Q: The target is a DUF493 domain-containing protein from Campylobacterota, possibly just one domain of it, and the binder is a nanobody, numbered sequentially along its chain.

Target: MGYTNLTCQKLELNYPCVWKYKLIIKSDANIQTIIKQTISNRKHKGLTTNKSSKGKFVSYLVETQVQDEEDRLNLHRIFSNHKDIKMII

Starting nanobody: QVQLVESGGALVQPGGSLRLSCAASGFTSSTYLVRWYRQAPGKEREWVAGMYTKYPNPSYEDSVKGRFTISRDDARNTVYLQMNSLKPEDTAVYYCNVVSRGNYWGQGTQVTVSS

This is the structural model for those sequences.
Amino acid sequence: MGYTNLTCQKLELNYPCVWKYKLIIKSDANIQTIIKQTISNRKHKGLTTNKSSKGKFVSYLVETQVQDEEDRLNLHRIFSNHKDIKMII
Amino acid sequence: QVQLVESGGALVQPGGSLRLSCAASGFTSSTYLVRWYRQAPGKEREWVAGMYTKYPNPSYEDSVKGRFTISRDDARNTVYLQMNSLKPEDTAVYYCNVVSRGNYWGQGTQVTVSS
């Protein structure tokens, strides 16, 4: 007799929670402007983690509280739609 | 089936004020980003202001800060842009943008600031 669900973690997390987004950003873009246009004034922590040795991109780690799955996915979408963000890891 | 309808654009004199509205329908998200953009003739569309529905701290492009105020009315599901101390360089088509389950745009409303 198996037991069912102590945890069904298929698509749910314990919200609200802190989520991390690693943004790969064009090196000629202004990170502060990008954050203003995406995060707005949401409380967050940010850290430039590395510059590419070839100089084309920088990585920027954004950590912010997300309220539910839709908020988490929507923020991912907001980053993805920004012209100066190459990708999110 | 998200729909955004902007209104309130008009011809005004320099120093005047306008209030733009963006009526939103079809949203099911609890938290979403509302933004205003504008596009002047011959220029690219530029970001003006933004706010998240559950966070009270809007952000503004530097040239409009202190003159423009983004706000919302939850009961009417409507976002506003109050524009004060208008200048000729504010002349543009203003667009409402919402990012929720998709990236949605209105058709725009024309603001003309001219003597």

How does the starting design sit?

A: Every structure and every effect on binding here comes from computation, not measurement. The nanobody covers two helical stretches of the target, Lys36 to Ile39 and Glu70 to Ile78, and the adjoining loops. Its CDR2 lies along the target's Ser40 to Arg42, while CDR1 and CDR3 meet the second stretch. From the framework, Trp47 rests against the target's Lys36 and Gln37, and Asp62 forms a salt bridge with that lysine.

Q: What happens with Tyr52 to Trp in CDR2 and Val99 to Asp in CDR3?

A: Tyr52 hydrogen-bonds to the backbone of the target's Thr38 and contacts Thr38, Ile39, Ser40, Arg42 and Ile78. Val99 lies against the target's Arg77 and Ile78, its backbone bonded to Asn74. The pair is predicted to boost binding greatly and becomes the working design. Trp52 keeps the Thr38 bond and now spans the target's Arg42, Asn74, Leu75 and Ile78, while Asp99 retains only Ile78. The larger ring may fill this partly hydrophobic patch better, though neither mutation is isolated.

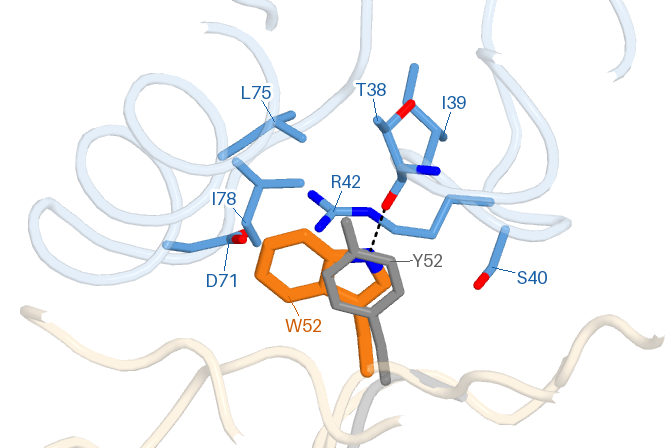
Tyr52 to Trp, with the old side chain gray, the new one orange and target residues, including Thr38, Arg42, Leu75 and Ile78, blue. Each close-up shows one of several predicted models, with close polar atoms joined by dashes; the text follows the consensus of the predictions, so the two can differ.

Q: And Tyr55 to Asp, also in CDR2?

A: Tyr55 now lies against the target's Arg42 and Gln67, hydrogen-bonding to both, to Asp71 and to the Gln65 backbone. The modelled interface deteriorates sharply. Aspartate touches only Arg42, and its opposite charge apparently cannot make up for the ring's reach and surface.

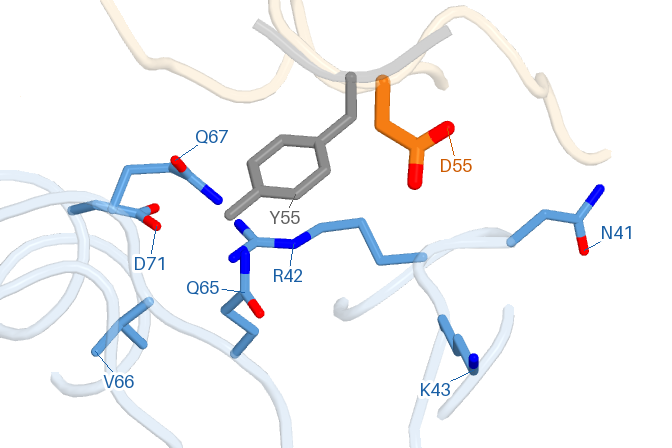
Tyr55 to Asp beside the target's Arg42, Gln67 and Asp71.

Q: What does Arg101 to Tyr do in CDR3?

A: Arg101 makes a salt bridge with the target's Glu70 and a backbone hydrogen bond to Asn74. The variant is a far poorer predicted binder. Tyrosine only grazes the target's Glu70, Asn74 and Arg77, so the lost charge pairing is a likely cause.

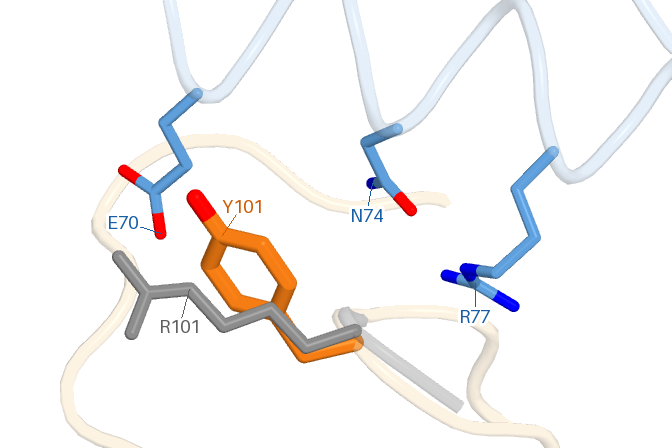
Arg101 to Tyr with the target's Glu70, Asn74 and Arg77.

Q: How about its neighbour, Gly102 to Asp?

A: Gly102 just brushes the target's Arg77. This mutation is predicted to destabilize the complex. Aspartate forms no salt bridge with that arginine, and the binder's Arg101 and Tyr55 each lose a hydrogen bond while others appear elsewhere. The contacts give no clear explanation.

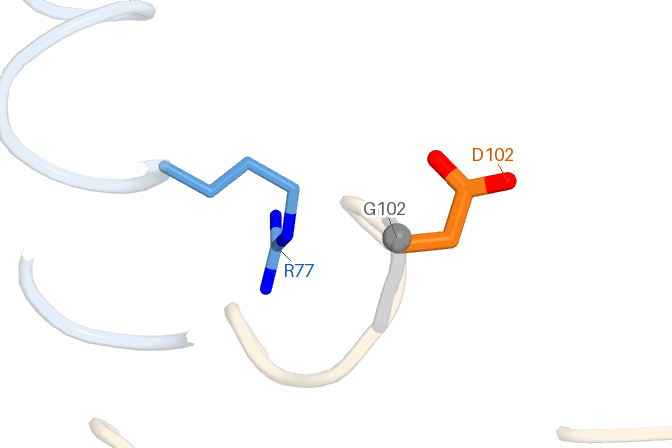
Gly102 to Asp near the target's Arg77.

Q: What comes of Trp52 to Ile?

A: Trp52 bonds to the target's Thr38 backbone and covers Arg42, Asn74, Leu75 and Ile78. Isoleucine is far inferior by the score, and no reliable binding pose emerges. Hydrophobicity alone seems insufficient: this side chain is smaller and cannot donate a hydrogen bond.

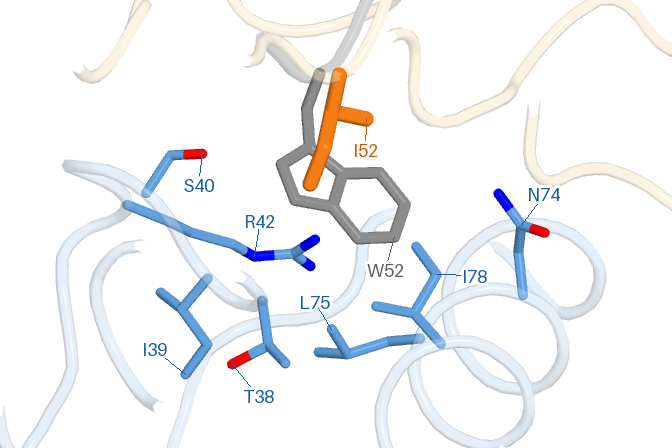
Trp52 to Ile with the target's Thr38, Arg42, Leu75 and Ile78.

Q: Suppose the step combines Thr31 to His in CDR1 with Tyr55 to Arg?

A: Thr31 touches the target's Asp71 and bonds through its backbone to Asn74; Tyr55 lies against Arg42 and Gln67. The combination is predicted to diminish binding substantially. His31 keeps the threonine's contacts and adds the target's Gln67. Arg55 gains a salt bridge with the target's Asp71 but sits close to the positive Arg42. Repulsion and the missing ring may outweigh the gain, though histidine could share the blame.

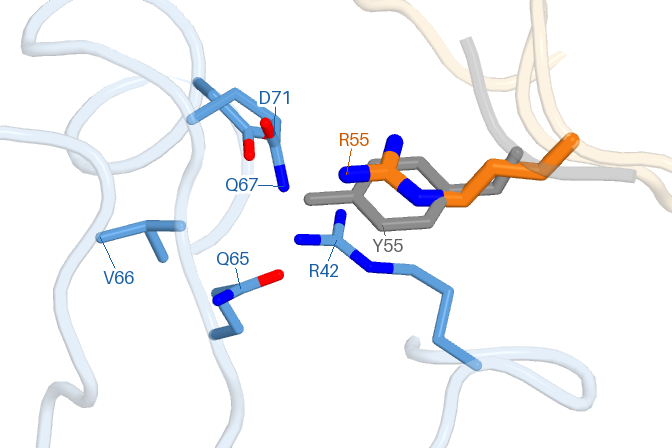
Tyr55 to Arg among the target's Arg42, Gln67 and Asp71.

Q: What about Arg35 to Gly in CDR1 with Pro58 to Leu in CDR2?

A: Arg35 now scarcely reaches the target's Gln37, and the Pro58 backbone bonds to the target's Asn41. The result is a much poorer predicted binder. Neither replacement holds a lasting contact, and the binder's Trp52 and Tyr55 lose some of theirs, suggesting that CDR2 shifts. Either mutation could be responsible.

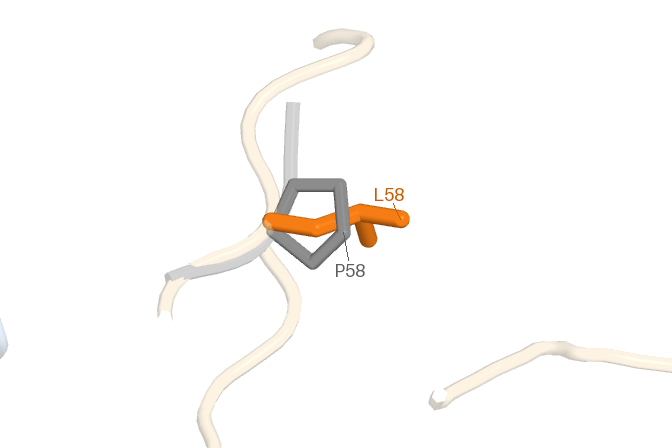
Pro58 to Leu, with the old binder overlaid on the new pose and no target residue near enough to draw.

Q: How does Arg101 to Leu fare?

A: Arg101 pairs with the target's Glu70 and bonds through its backbone to Asn74. The modelled interface deteriorates, though less than with tyrosine. Leucine still rests against Glu70 but makes neither polar interaction. Both substitutions suggest that this position benefits from a positive charge.

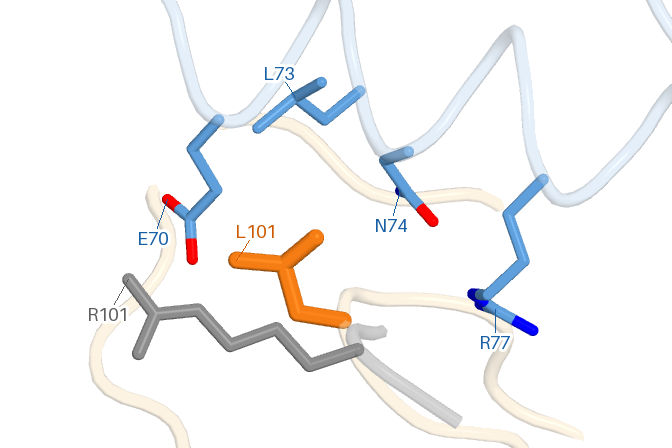
Arg101 to Leu with the target's Glu70, Leu73, Asn74 and Arg77.

Q: And Thr31 to Asp together with Asp99 to Asn?

A: Thr31 contacts the target's Asp71 and Asn74, and Asp99 touches its Ile78. These mutations are predicted to destabilize the complex severely. Asn99 keeps the Ile78 contact, whereas Asp31 puts a negative charge beside the target's Asp71. That repulsion is the likelier culprit, although it is not tested alone.

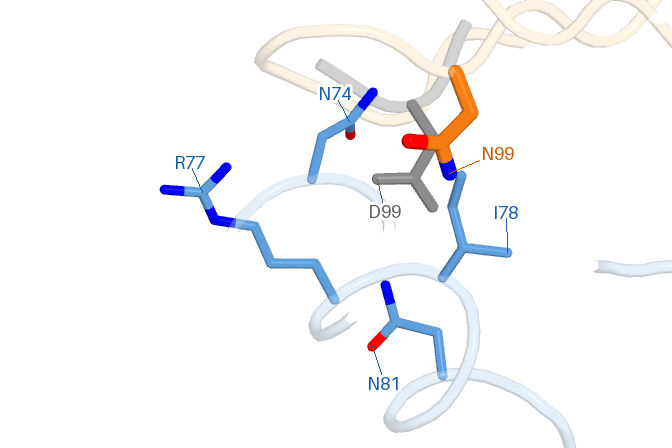
Asp99 to Asn near the target's Asn74, Arg77, Ile78 and Asn81.

Q: What follows from Tyr55 to Gly?

A: Tyr55 reaches the target's Arg42, Gln65, Gln67 and Asp71. By the score, glycine is greatly inferior. It makes no persistent contact with the target, so the tyrosine side chain appears to supply an important part of the interface.

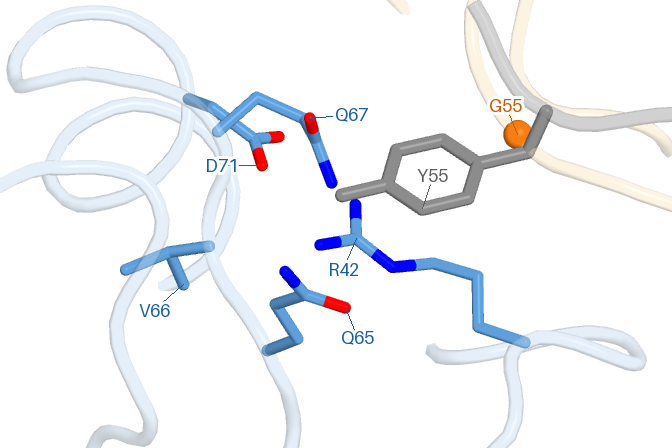
Tyr55 to Gly with the target's Arg42, Gln65, Gln67 and Asp71.

Q: What if Trp52 to Tyr accompanies Tyr55 to Gly?

A: The two existing rings both touch the target's Arg42, with Trp52 extending to Leu75 and Ile78 and Tyr55 to Gln67. Predicted binding diminishes steeply, and the model finds no dependable pose. Gly55 alone still allows one, which suggests that tryptophan anchors the loop better than tyrosine.

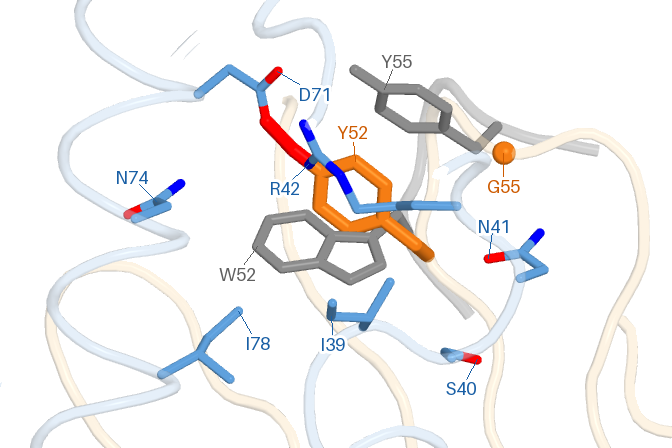
Trp52 to Tyr and Tyr55 to Gly, with target residues including Arg42, Asp71 and Ile78.

Q: What is the effect of Tyr55 to Phe with Pro58 to Gly?

A: Tyr55 combines packing against the target's Arg42 and Gln67 with side-chain hydrogen bonds, and Pro58 has a backbone bond to the target's Asn41. The modelled interface improves, and both mutations join the working design. Phe55 keeps the packing without a hydroxyl, while Gly58 hardly meets Asn41. The backbones of the binder's Trp52 and Phe55 now bond to the target's Asn41, and that of Gly50 to its Ser40. The ring seems to matter more than the hydroxyl, and glycine may let the loop settle closer, but their shares cannot be separated.

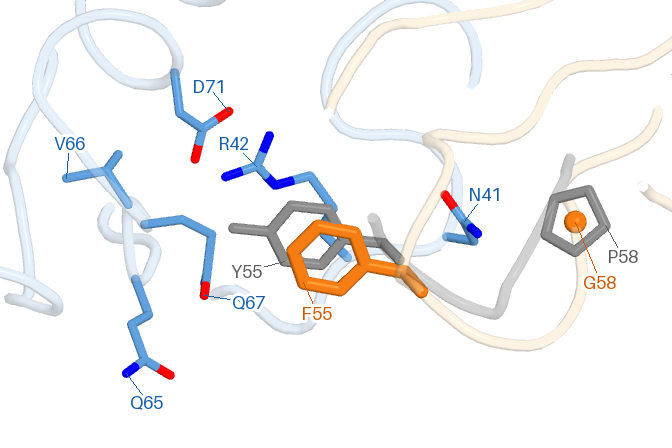
Tyr55 to Phe and Pro58 to Gly with the target's Asn41, Arg42 and Gln67.

Q: How do Gly50 to Leu and Ser59 to Arg play out in CDR2?

A: The Gly50 backbone bonds to the target's Ser40, and Ser59 bonds to both Ser40 and the Lys36 backbone. Together the mutations are predicted to diminish binding heavily. Leu50 meets the target's Gln37 instead; Arg59 lies along its Ser40 and Asn41, bonding to the Ser40 backbone but losing Lys36. Bulk at either position probably disrupts a close fit.

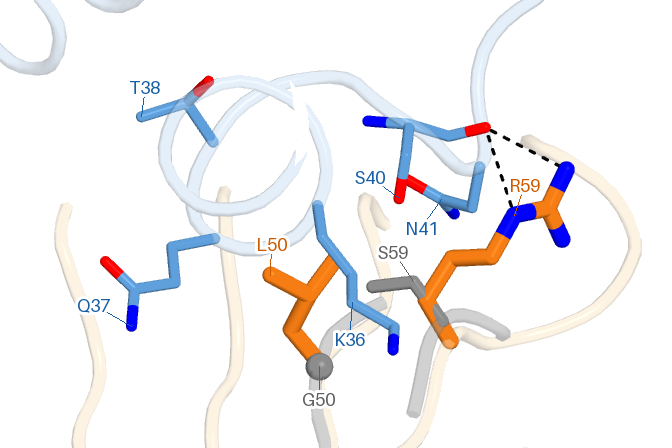
Gly50 to Leu and Ser59 to Arg beside the target's Lys36, Gln37, Ser40 and Asn41.

Q: And Asn57 to Gly, in the same loop?

A: Asn57 bonds to the target's Asn41 through its backbone. The glycine variant is a better predicted binder and becomes the working design. The same bond remains, so contacts do not account for the gain. Glycine may simply adopt the required backbone shape more easily.

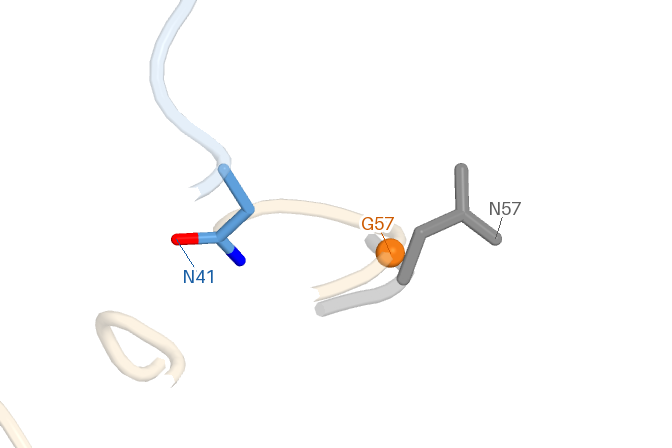
Asn57 to Gly next to the target's Asn41.

Q: What about Gly50 to Ile with Gly58 to Lys?

A: Gly50 bonds to the target's Ser40, and Gly58 lightly touches its Asn41. The modelled interface deteriorates drastically, leaving no trustworthy pose. As with leucine, position 50 may lack room for a large side chain, but the lysine could contribute too.

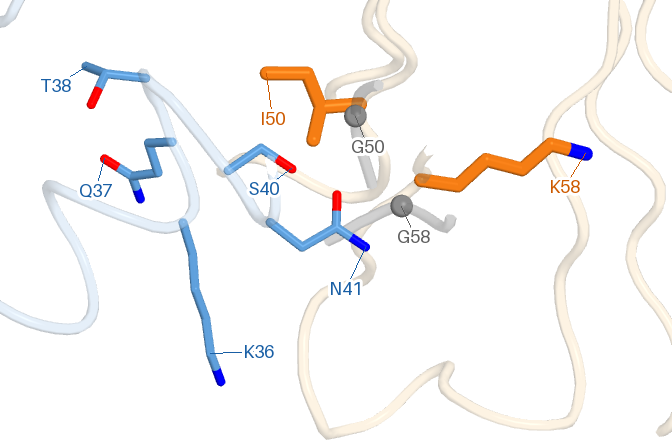
Gly50 to Ile and Gly58 to Lys with the target's Gln37, Ser40 and Asn41.

Q: What does Asp99 to Gly do?

A: In the working design, Asp99 now forms a salt bridge with the target's Arg77 as well as touching Ile78. Predicted binding is essentially unchanged, and aspartate stays. Glycine loses the bridge and only skims Ile78, so this side chain appears to add little. That hints that Trp52 supplies most of the first step's gain.

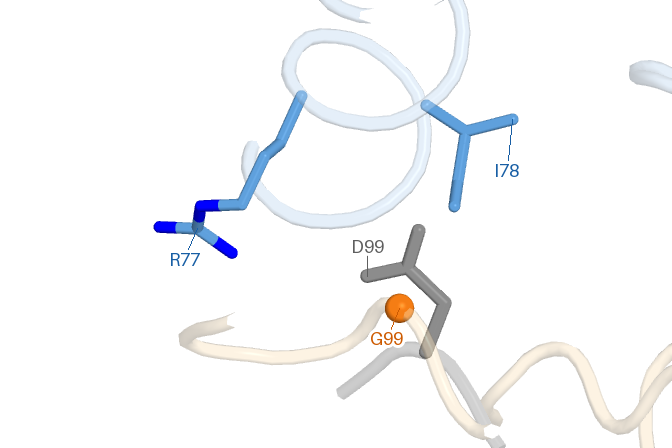
Asp99 to Gly near the target's Arg77 and Ile78.

Q: And Gly57 to Ser with Gly58 to Asp?

A: The Gly57 backbone bonds to the target's Asn41, which Gly58 barely reaches. The pair is predicted to destabilize the complex considerably. Both new side chains hydrogen-bond to Asn41, but the binder's Gly50, Trp52 and Phe55 lose their backbone bonds to the target's Ser40 and Asn41. The new bonds seem to come at the expense of the whole loop's fit.

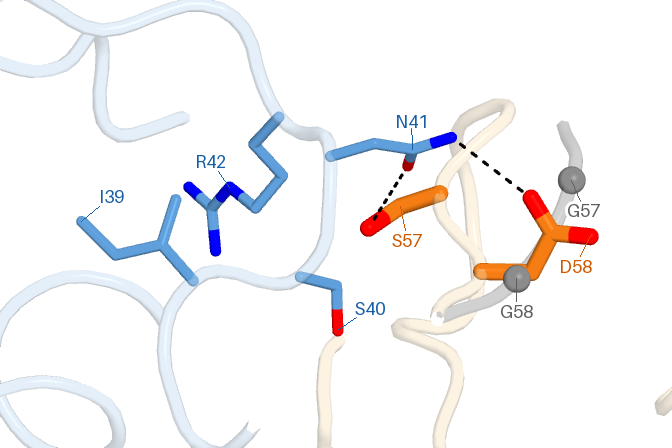
Gly57 to Ser and Gly58 to Asp by the target's Ser40, Asn41 and Arg42, with the old binder overlaid on the new pose.

Q: Which design comes out best overall?

A: The one carrying Tyr52 to Trp, Tyr55 to Phe, Asn57 to Gly, Pro58 to Gly and Val99 to Asp. It is a far better predicted binder than the start, with a confidently modelled interface.

Its sequence: QVQLVESGGALVQPGGSLRLSCAASGFTSSTYLVRWYRQAPGKEREWVAGMWTKFPGGSYEDSVKGRFTISRDDARNTVYLQMNSLKPEDTAVYYCNVDSRGNYWGQGTQVTVSS

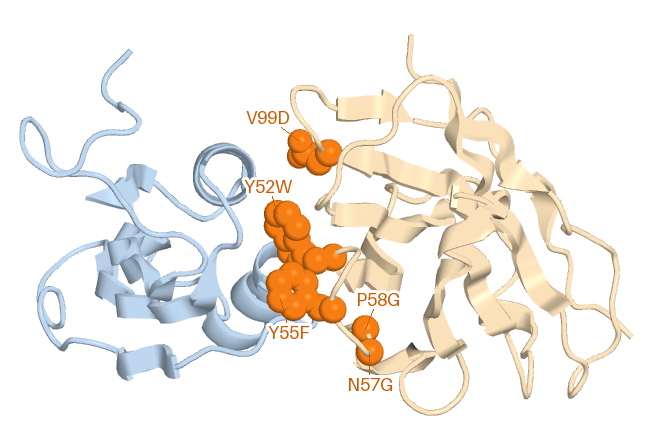
The whole final complex, with the target pale blue, the binder pale orange and side chains that differ from the start as orange spheres.

Q: So what does this target want from a binder?

A: The predictions favor an aromatic pair in CDR2: tryptophan at 52, bonding to the target's Thr38 and Ile39 backbone and covering Leu75 and Ile78, and phenylalanine or tyrosine at 55, against its Arg42 and Gln67. Around them they favor small residues, with glycine at 50, 57 and 58 and serine at 59, apparently letting the loop hug the target's Ser40 and Asn41. Of these, only the glycine at 57 is supported by a single mutation. In CDR3 they favor arginine at 101, facing the target's Glu70, while 99 accepts aspartate or glycine. The framework's Trp47 and Asp62 contact the target's Lys36, but their importance is untested.

They disfavor shrinking position 52, removing the ring at 55, dropping the charge at 101 and placing aspartate at 102. Paired mutations also warn against crowding the small CDR2 positions and against like charges, such as aspartate at 31 beside the target's Asp71 or arginine at 55 beside its Arg42.